Scientist: The target is a DUF465 domain-containing protein from Pseudomonadota: MQTEHLDHALEQEFAGHGQTIHNLKVSDPAFKSLLELNHQIWREIHNIENGVTAASDDYLTALRKQRLSILDDVARHISAAEQ

The starting nanobody, numbered sequentially along its chain: QVQLAESGGGLVQPGGSLRLSCSASGGTSGILMNGWYRQAPGKQRELVASILNSDLAYTNYADSVKGRFTISRDNVEKRVYLEMNNLKPEDTAVYYCNAAIGGVEYWGQGTQVTVSS

The two are predicted to dock like this:
Amino acid sequence: MQTEHLDHALEQEFAGHGQTIHNLKVSDPAFKSLLELNHQIWREIHNIENGVTAASDDYLTALRKQRLSILDDVARHISAAEQ
Amino acid sequence: QVQLAESGGGLVQPGGSLRLSCSASGGTSGILMNGWYRQAPGKQRELVASILNSDLAYTNYADSVKGRFTISRDNVEKRVYLEMNNLKPEDTAVYYCNAAIGGVEYWGQGTQVTVSS
């Protein structure tokens, strides 16, 4: 599924960087893949939190930890592009 | 419908190393994440390491094993590994591999790791 919008947590974490994120997504295939992975993990977490998917607390914790690592890499790409 | 099987457990001295392997068969399409868990007698099962099923292969580790354990995946052989170095008696446990598809978790039967002098 293609999406042109940022998820809620990404919008809050990187408020004010929307143009940079858009530009990177168009010009940098690795960054696009990173955002797609972030969206996939965010959606899985969201479905568990809202009761759409039943999953263990350990699994949810593991997803959240992975998401934090992904967001750290997103931040590094944004910072590099804005220098 | 994925089936998981662990191997590589055993008895090892403190400071030693082991490599656990987890083979996956059946419907492995759609695995989002693999993990290794462990459970010592009288303790709750705990997550040891996890790895995302993506080209970027993000990993995470429990604090107690960081720097000593490494999770990895071989997509050709459909195997997940846990390399355990500098083993300590407190690492003694049954180790279980795990695969997650759409929030549904699948488990192996476990392999015993015993660290004792």
């Amino acid at each position: 599924m293609q999406t042109e919008h940022l998820d809620h947590a990404l919008e809050q974490e990187f408020a004010g960087h929307g143009q940079t994120i858009h530009n990177l997504k168009v010009s940098d295939p690795a960054f696009k893949s990173l955002l797609e992975l972030n969206h996939q993990i965010w959606r899985e977490i969201h479905n568990i939190e809202n009761g759409v998917t039943a999953a263990s607390d350990d699994y949810l914790t593991a997803l959240r930890k992975q998401r934090l690592s992904i967001l750290d890499d997103v931040a590094r790409h944004i910072s590099a592009a804005e220098q | 419908q994925v089936q998981l099987a662990e191997s590589g457990g055993g008895l090892v001295q403190p400071g030693g190393s082991l490599r656990l392997s987890c083979s996956a068969s059946g419907g492995t399409s759609g695995i989002l994440m693999n993990g290794w868990y462990r459970q010592a007698p009288g303790k709750q099962r705990e997550l040891v390491a996890s790895i995302l099923n993506s080209d970027l292969a993000y990993t995470n580790y429990a604090d107690s094993v960081k720097g000593r354990f490494t999770i990895s995946r071989d997509n050709v052989e459909k195997r997940v590994y846990l390399e355990m170095n500098n083993l300590k008696p407190e690492d003694t446990a049954v180790y279980y591999c795990n695969a997650a598809i759409g929030g549904v978790e699948y488990w192996g039967q476990g392999t015993q790791v015993t660290v004792s002098s």

Colleague: All structures and outcomes here are computed predictions, not measurements.

Scientist: What does the first step, Y58N+G102E, do?

Colleague: It ranks worse than the start. In CDR2, Tyr58 lies against the target's Leu34, Leu37, Ser69 and Ile70. Asparagine keeps the hydrogen bonds to the target's Gln66 and Asp73 but loses that packing, the likely cost. Glu102 in CDR3 makes little contact.

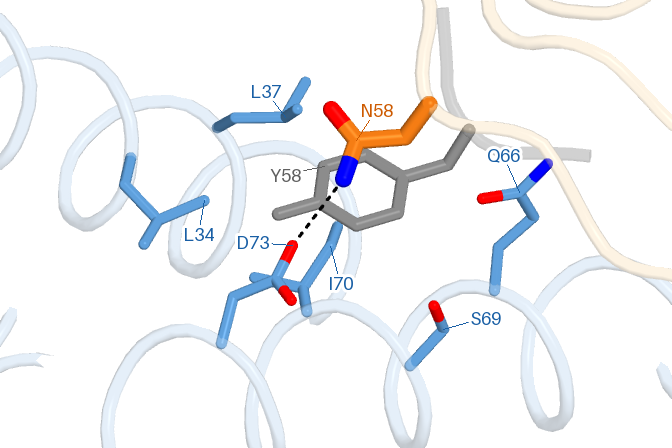
Y58N near target Leu34, Leu37, Ile70 and Asp73, with the old side chain gray, the new one orange and target residues blue. Here and below, any dashes link polar atoms that lie close in one sampled model; the text counts only contacts that most of the models share.

Scientist: Back on the starting design, what about S50R+I51S in CDR2?

Colleague: That ranks far worse, with no reliable binding arrangement predicted. Ser50 hydrogen-bonds to the target's Gln66, which Ile51 only grazes. Arginine may be too bulky here, though either mutation could be responsible.

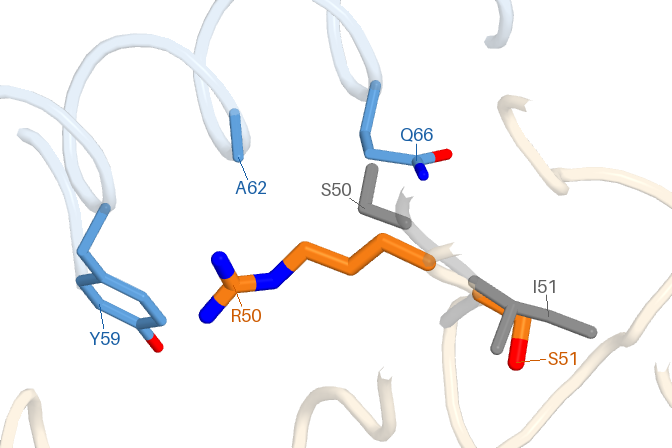
S50R+I51S beside target Tyr59, Ala62 and Gln66.

Scientist: And S50G+E105G?

Colleague: It underperforms badly in silico, and its placement is uncertain. Glycines remove both Ser50's hydroxyl and the side chain of CDR3's Glu105, which hydrogen-bonds to target Ser56 and rests on target Tyr59. Either loss could matter.

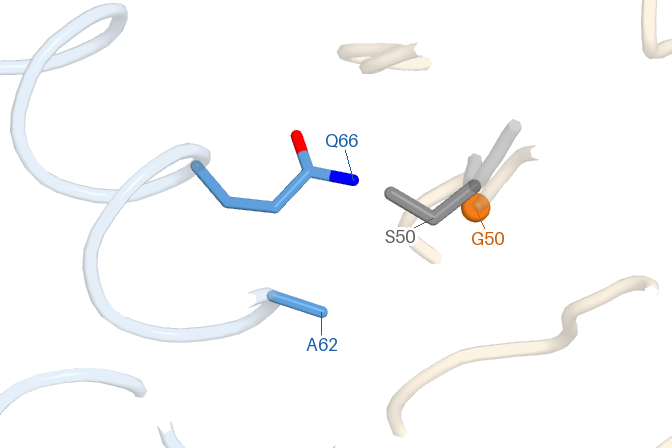
S50G beside target Ala62 and Gln66.

Scientist: How does M33T+S50Y+Y58K fare?

Colleague: Far worse than the start, with no dependable complex. It shortens CDR1's Met33, which contacts the target's Tyr59, Ala62 and Leu63, puts a ring in place of the small Ser50, and swaps Tyr58's ring for a charged chain. The blame can't be divided.

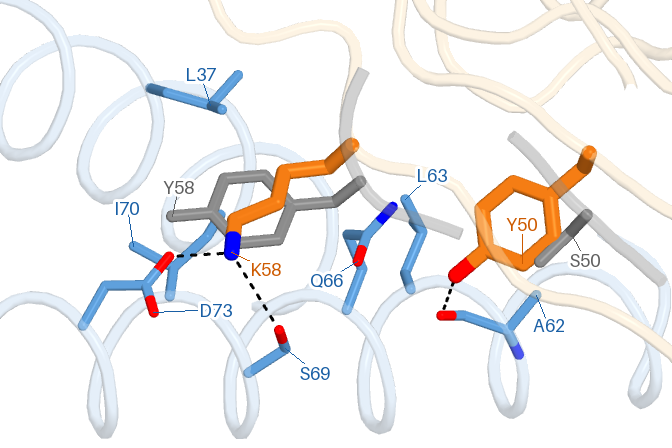
Y58K and S50Y with target Leu37, Ala62, Gln66 and Asp73.

Scientist: What happens with A100G+E105Q in CDR3?

Colleague: The ranking is about level, so the starting design stays. Gly100 gives up most of alanine's contact with target Tyr59, while Gln105 keeps glutamate's contacts with target Ser56 and Tyr59. Position 105 apparently can do without a charge if its length and hydrogen bonding remain.

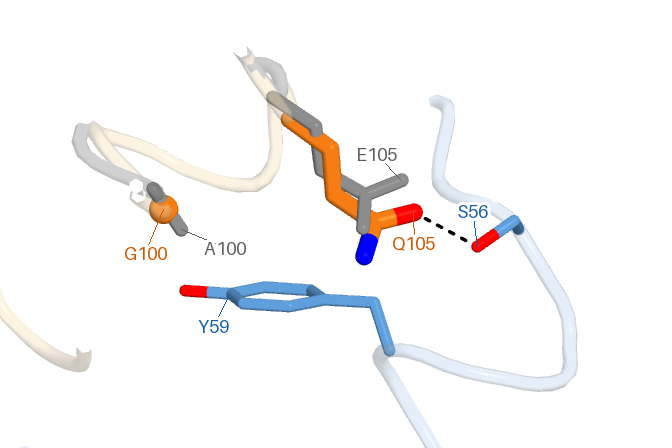
E105Q+A100G beside target Ser56 and Tyr59.

Scientist: And G102Y+E105L, in the same loop?

Colleague: Binding is predicted to be much weaker. Leu105 lies against the target's Asp58 and Tyr59, but its side chain cannot hydrogen-bond to Ser56. The binder's Tyr102 finds no lasting partner, and its Leu32 loses touch with target Glu44. The missing polar contact is a plausible cause.

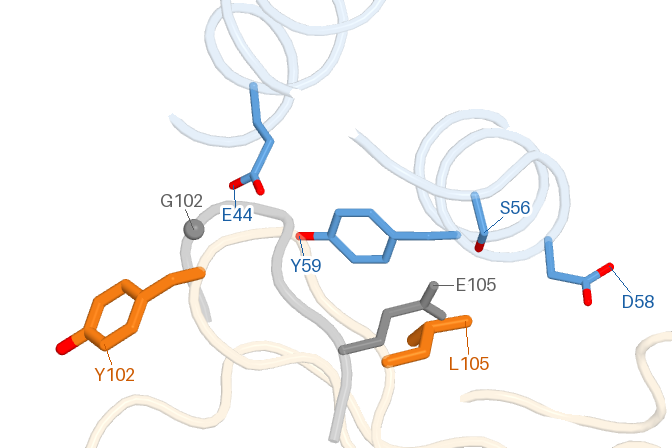
E105L+G102Y with target Glu44, Ser56, Asp58 and Tyr59.

Scientist: What about L56F+Y58N+G102D?

Colleague: It ranks worse than the start. In CDR2, Phe56 contacts the target's Ser33 and Leu34, where leucine contacted Leu34 and Leu37. The binder's Asp102 hardly engages. Asn58 adds a hydrogen bond to target Ser69 but again loses the ring's packing, suggesting that polar contacts cannot replace it.

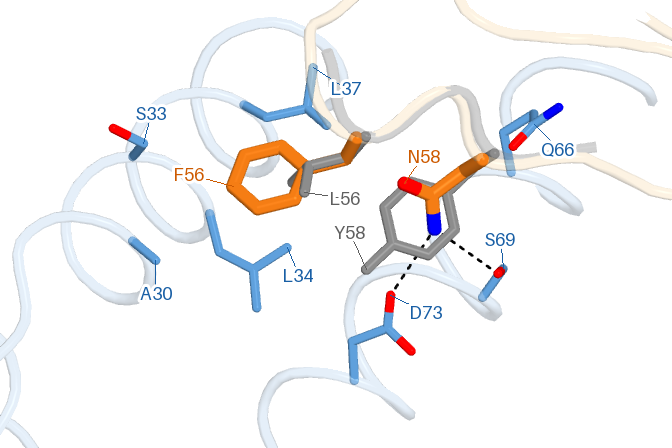
Y58N and L56F near target Ser33, Leu34, Leu37 and Ser69.

Scientist: What does I51P+Y58W+T59H do to CDR2?

Colleague: It ranks far worse, and no convincing complex emerges. The binder's Ile51 and Thr59 only brush target Gln66. Proline may distort the strand, or tryptophan may fit poorly where tyrosine bonded to target Asp73.

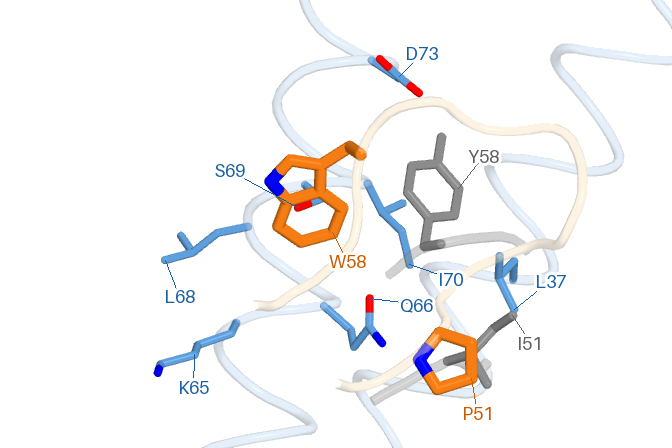
Y58W and I51P, laid onto the earlier design's pose, near target Gln66, Ile70 and Asp73.

Scientist: And M33I+L52T?

Colleague: This pair is predicted to bind more weakly. CDR2's Leu52 reaches the target's Leu37, Ile41 and Gln66, whereas threonine keeps only Gln66. Ile33 also contacts Gln66, leaving methionine's three partners behind. Both changes shed hydrophobic contact, which may explain the drop.

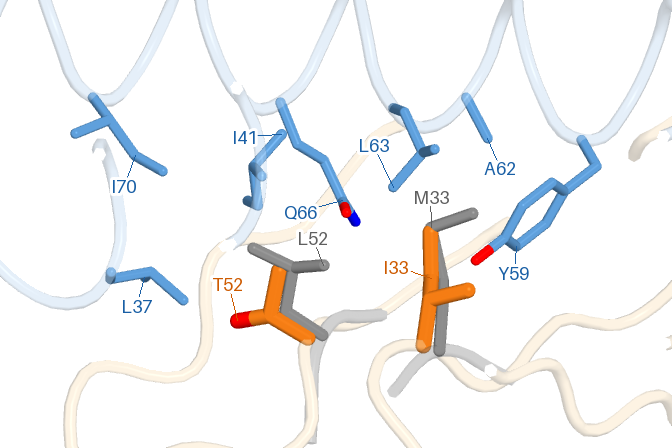
M33I+L52T among target Leu37, Ile41, Tyr59, Leu63 and Gln66.

Scientist: How about L56Y+E105H?

Colleague: It underperforms the start by a wide margin, with no trustworthy placement. Tyrosine brings a hydroxyl toward the target's leucines, and histidine may not reproduce Glu105's bond to target Ser56. Their effects can't be separated.

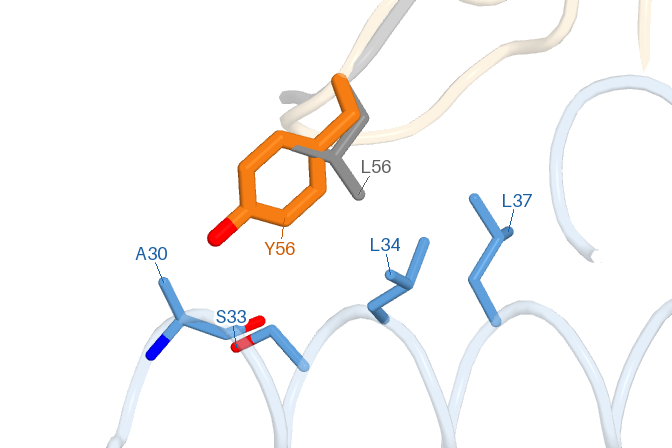
L56Y, laid onto the earlier design's pose, near target Ser33, Leu34 and Leu37.

Scientist: What comes of L52G+Y58R+G103R?

Colleague: A far worse ranking, and the binding geometry is unresolved. The binder's Leu52 and Tyr58 both covered target Leu37, and neither glycine nor arginine is a natural substitute on that nonpolar surface. Arginine also replaces CDR3's Gly103, whose backbone bonded to target Glu44.

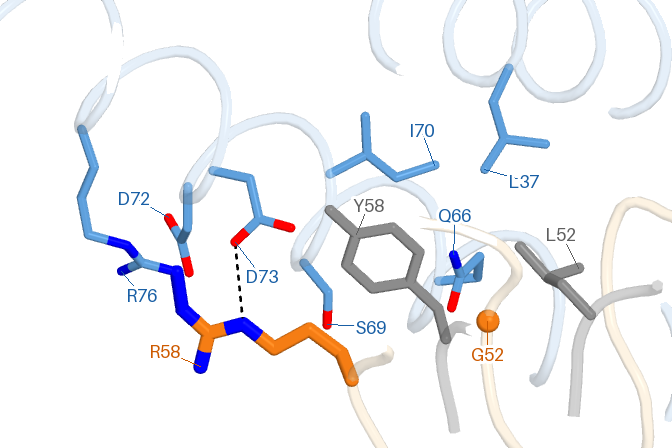
Y58R and L52G with target Leu37, Gln66, Ile70 and Asp73.

Scientist: And A57G+I101S?

Colleague: That outperforms the start in silico and becomes the best design so far. Neither Ala57 in CDR2 nor Ile101 in CDR3 had a stable target contact. Gly57 still has none, and Ser101 just skims the target's Glu44 and Tyr59. The binder's Gly102 gains a backbone hydrogen bond to Glu44, while its framework Asn60 loses one to target Ser69. The loops may settle more comfortably, but that is an inference.

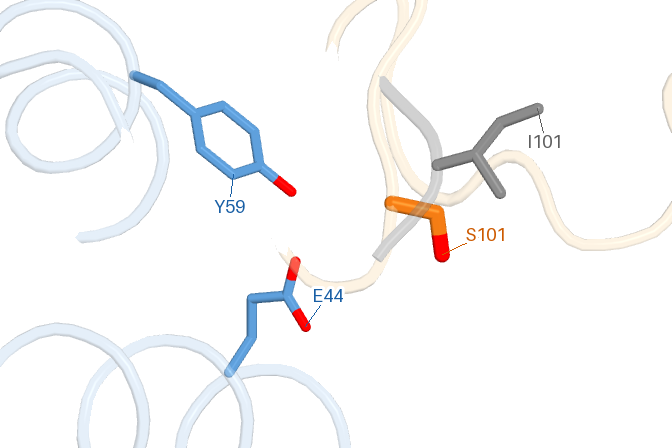
I101S beside target Glu44 and Tyr59.

Scientist: On that new design, what does L32Y+L52G+S54A do?

Colleague: It ranks far worse, without a credible complex. CDR1's Leu32 fitted against the target's Gln40, Ile41 and Glu44, where tyrosine may be too large. Removing Leu52's side chain and trimming CDR2's Ser54 probably also uncovers target Leu37.

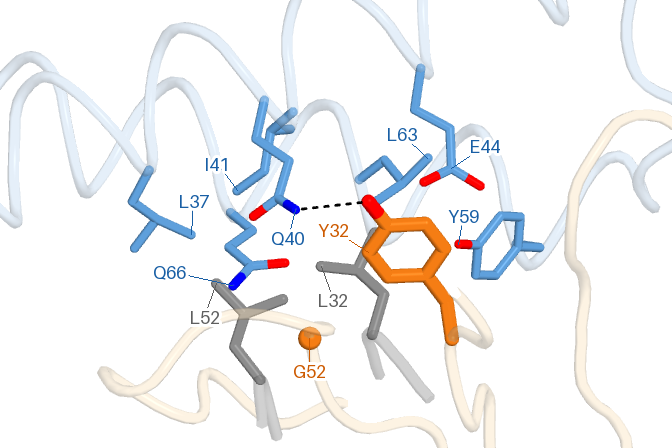
L32Y and L52G near target Leu37, Gln40, Ile41 and Glu44.

Scientist: What about G103V+E105F?

Colleague: Predicted binding is much weaker than for the best design so far. Phe105 lies on the target's Ala55 and Tyr59 but loses glutamate's hydrogen bonds to both the backbone and side chain of Ser56. Val103 only grazes target Thr53. Again, nonpolar contact at 105 seems a poor trade.

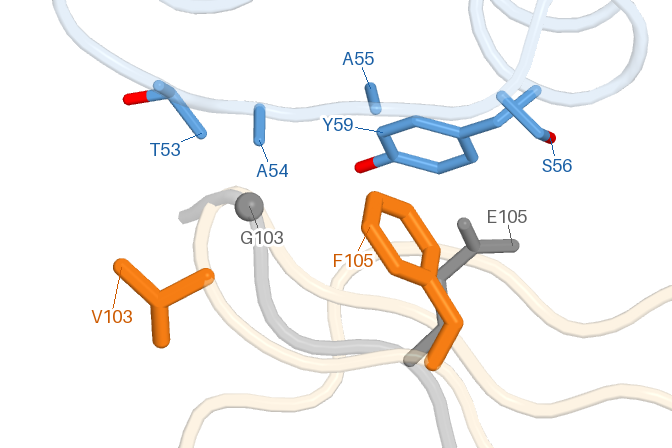
E105F+G103V beside target Thr53, Ala55, Ser56 and Tyr59.

Scientist: And L32V+L52S+L56E?

Colleague: It underperforms heavily in silico, and the nanobody has no well-defined position. Three leucines that covered the target's Leu34, Leu37 and Ile41 become smaller, polar or charged, which probably dismantles the hydrophobic patch.

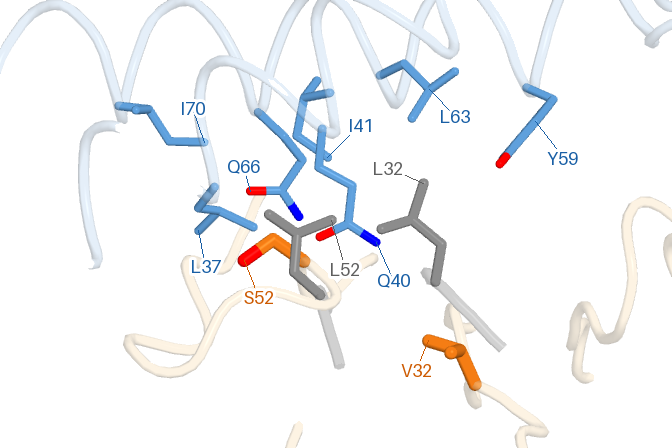
L52S and L32V, laid onto the earlier design's pose, near target Leu37, Ile41 and Gln66.

Scientist: How does G103H+E105S compare?

Colleague: It ranks worse. Ser105 makes no lasting target contact, presumably being too short to reach Ser56, and His103 merely brushes target Thr53. The binder's Asn60 and Gly102 gain hydrogen bonds, but its Leu32 loses contact with target Gln40, and the gains don't appear to compensate.

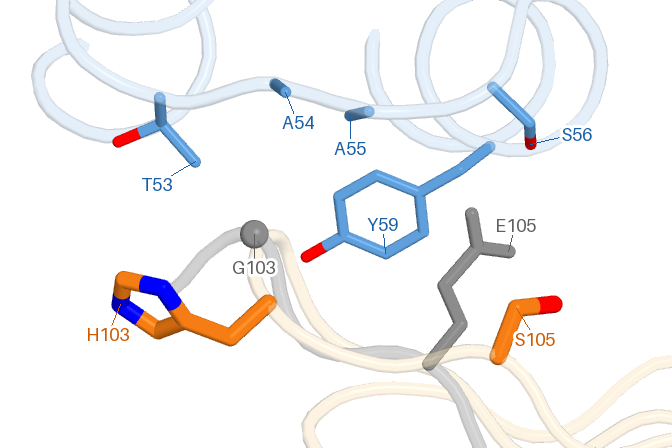
G103H+E105S beside target Thr53, Ser56 and Tyr59.

Scientist: What does L56F+A100G do?

Colleague: It is predicted to bind more tightly, so both mutations are carried forward. Phe56 again trades target Leu37 for Ser33 while keeping Leu34, this time with the binder's Tyr58 intact. Gly100 eases off target Tyr59, and the backbone bond to target Glu44 moves from Gly102 to Gly103. The ring may cover the helix better, or glycine may relax CDR3. Neither is tested alone.

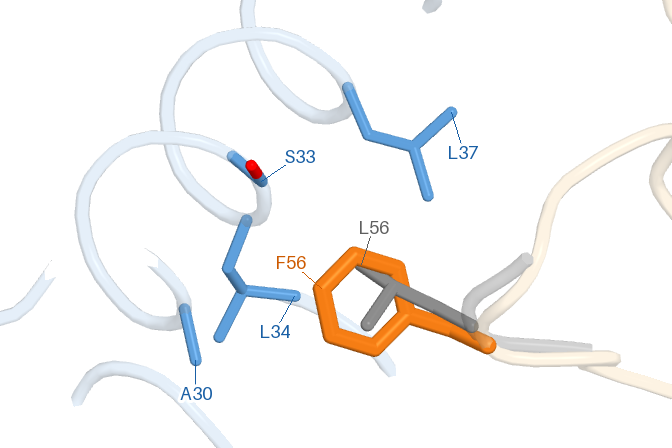
L56F with target Ala30, Ser33, Leu34 and Leu37.

Scientist: Building on that, what about I51R+S54D?

Colleague: It ranks about the same and is not kept. Arg51 grazes target Gln66 as isoleucine did, and Asp54 touches target Leu37 as serine did. The framework's Tyr37 and Arg45 gain a hydrogen bond and a salt bridge to target Asp58. In CDR3, Gly100 gains a backbone bond and Gly103 loses one. These two CDR2 positions seem to tolerate charge.

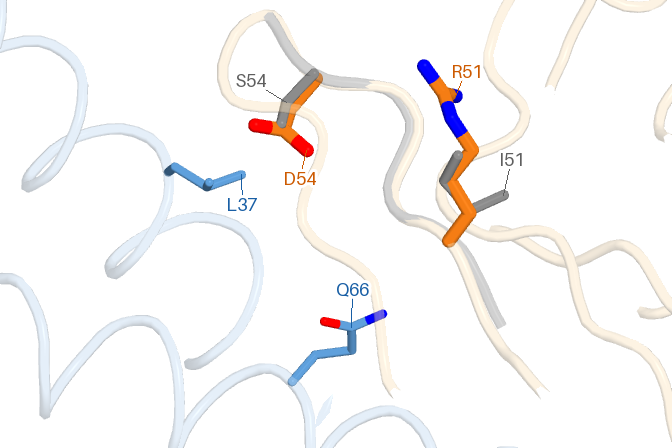
S54D+I51R near target Leu37 and Gln66.

Scientist: And M33S+N34M+G102D?

Colleague: This ranks better and becomes the best design so far. The binder's Ser33 keeps only Tyr59 of methionine's target partners, but neighboring Leu32 now reaches target Leu63. Position 34 in CDR1 has no steady target contact before or after. Asp102 forms a backbone hydrogen bond to target Glu44, although their negative charges sit close. Framework Leu47 shifts from target Ala62 to Asp58, bonding through its backbone. The interface may be seated better, but the contacts don't single out a cause.

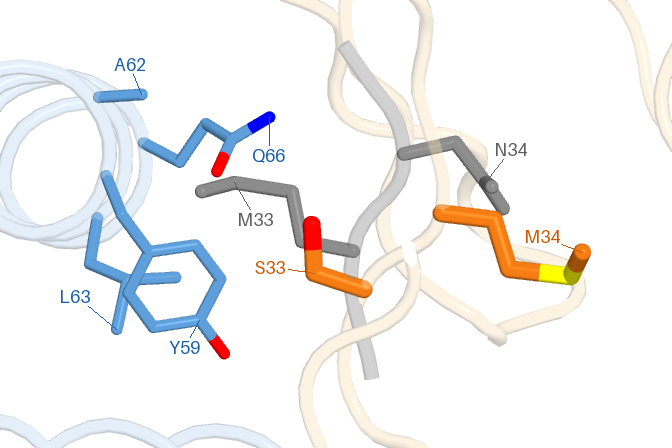
M33S and N34M with target Tyr59, Ala62, Leu63 and Gln66.

Scientist: Which design is the best overall?

Colleague: That last one, which ranks far better than the start and has a confidently predicted interface. It carries M33S+N34M+L56F+A57G+A100G+I101S+G102D: QVQLAESGGGLVQPGGSLRLSCSASGGTSGILSMGWYRQAPGKQRELVASILNSDFGYTNYADSVKGRFTISRDNVEKRVYLEMNNLKPEDTAVYYCNAGSDGVEYWGQGTQVTVSS

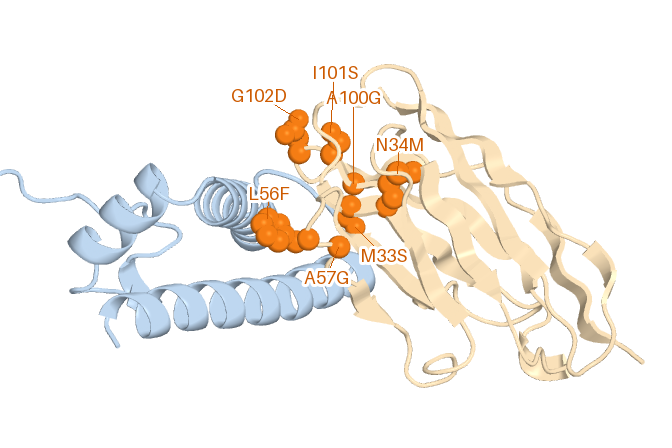
The final complex, with the target pale blue, the binder pale orange and side chains that differ from the start as orange spheres.

Scientist: So what does this target want from a binder?

Colleague: The predictions favor hydrophobic cover for its helical Leu34, Leu37, Ile41, Leu63 and Ile70. The binder supplies that with leucines at 32 and 52, phenylalanine at 56 and tyrosine at 58, whose hydroxyl suits target Asp73.

They also favor specific polar partners: a small serine at 50 for target Gln66, glutamate or perhaps glutamine at 105 for the target's Ser56 loop, and CDR3 backbone bonds to target Glu44. Small residues at binder positions 33, 57, 100, 101 and 103 fit the best design.

The mutations come in groups, so single-position lessons are inferences. Still, the predictions argue against shrinking Leu52, replacing Tyr58 or Ser50, putting bulk at 103, or giving 105 a short or nonpolar side chain.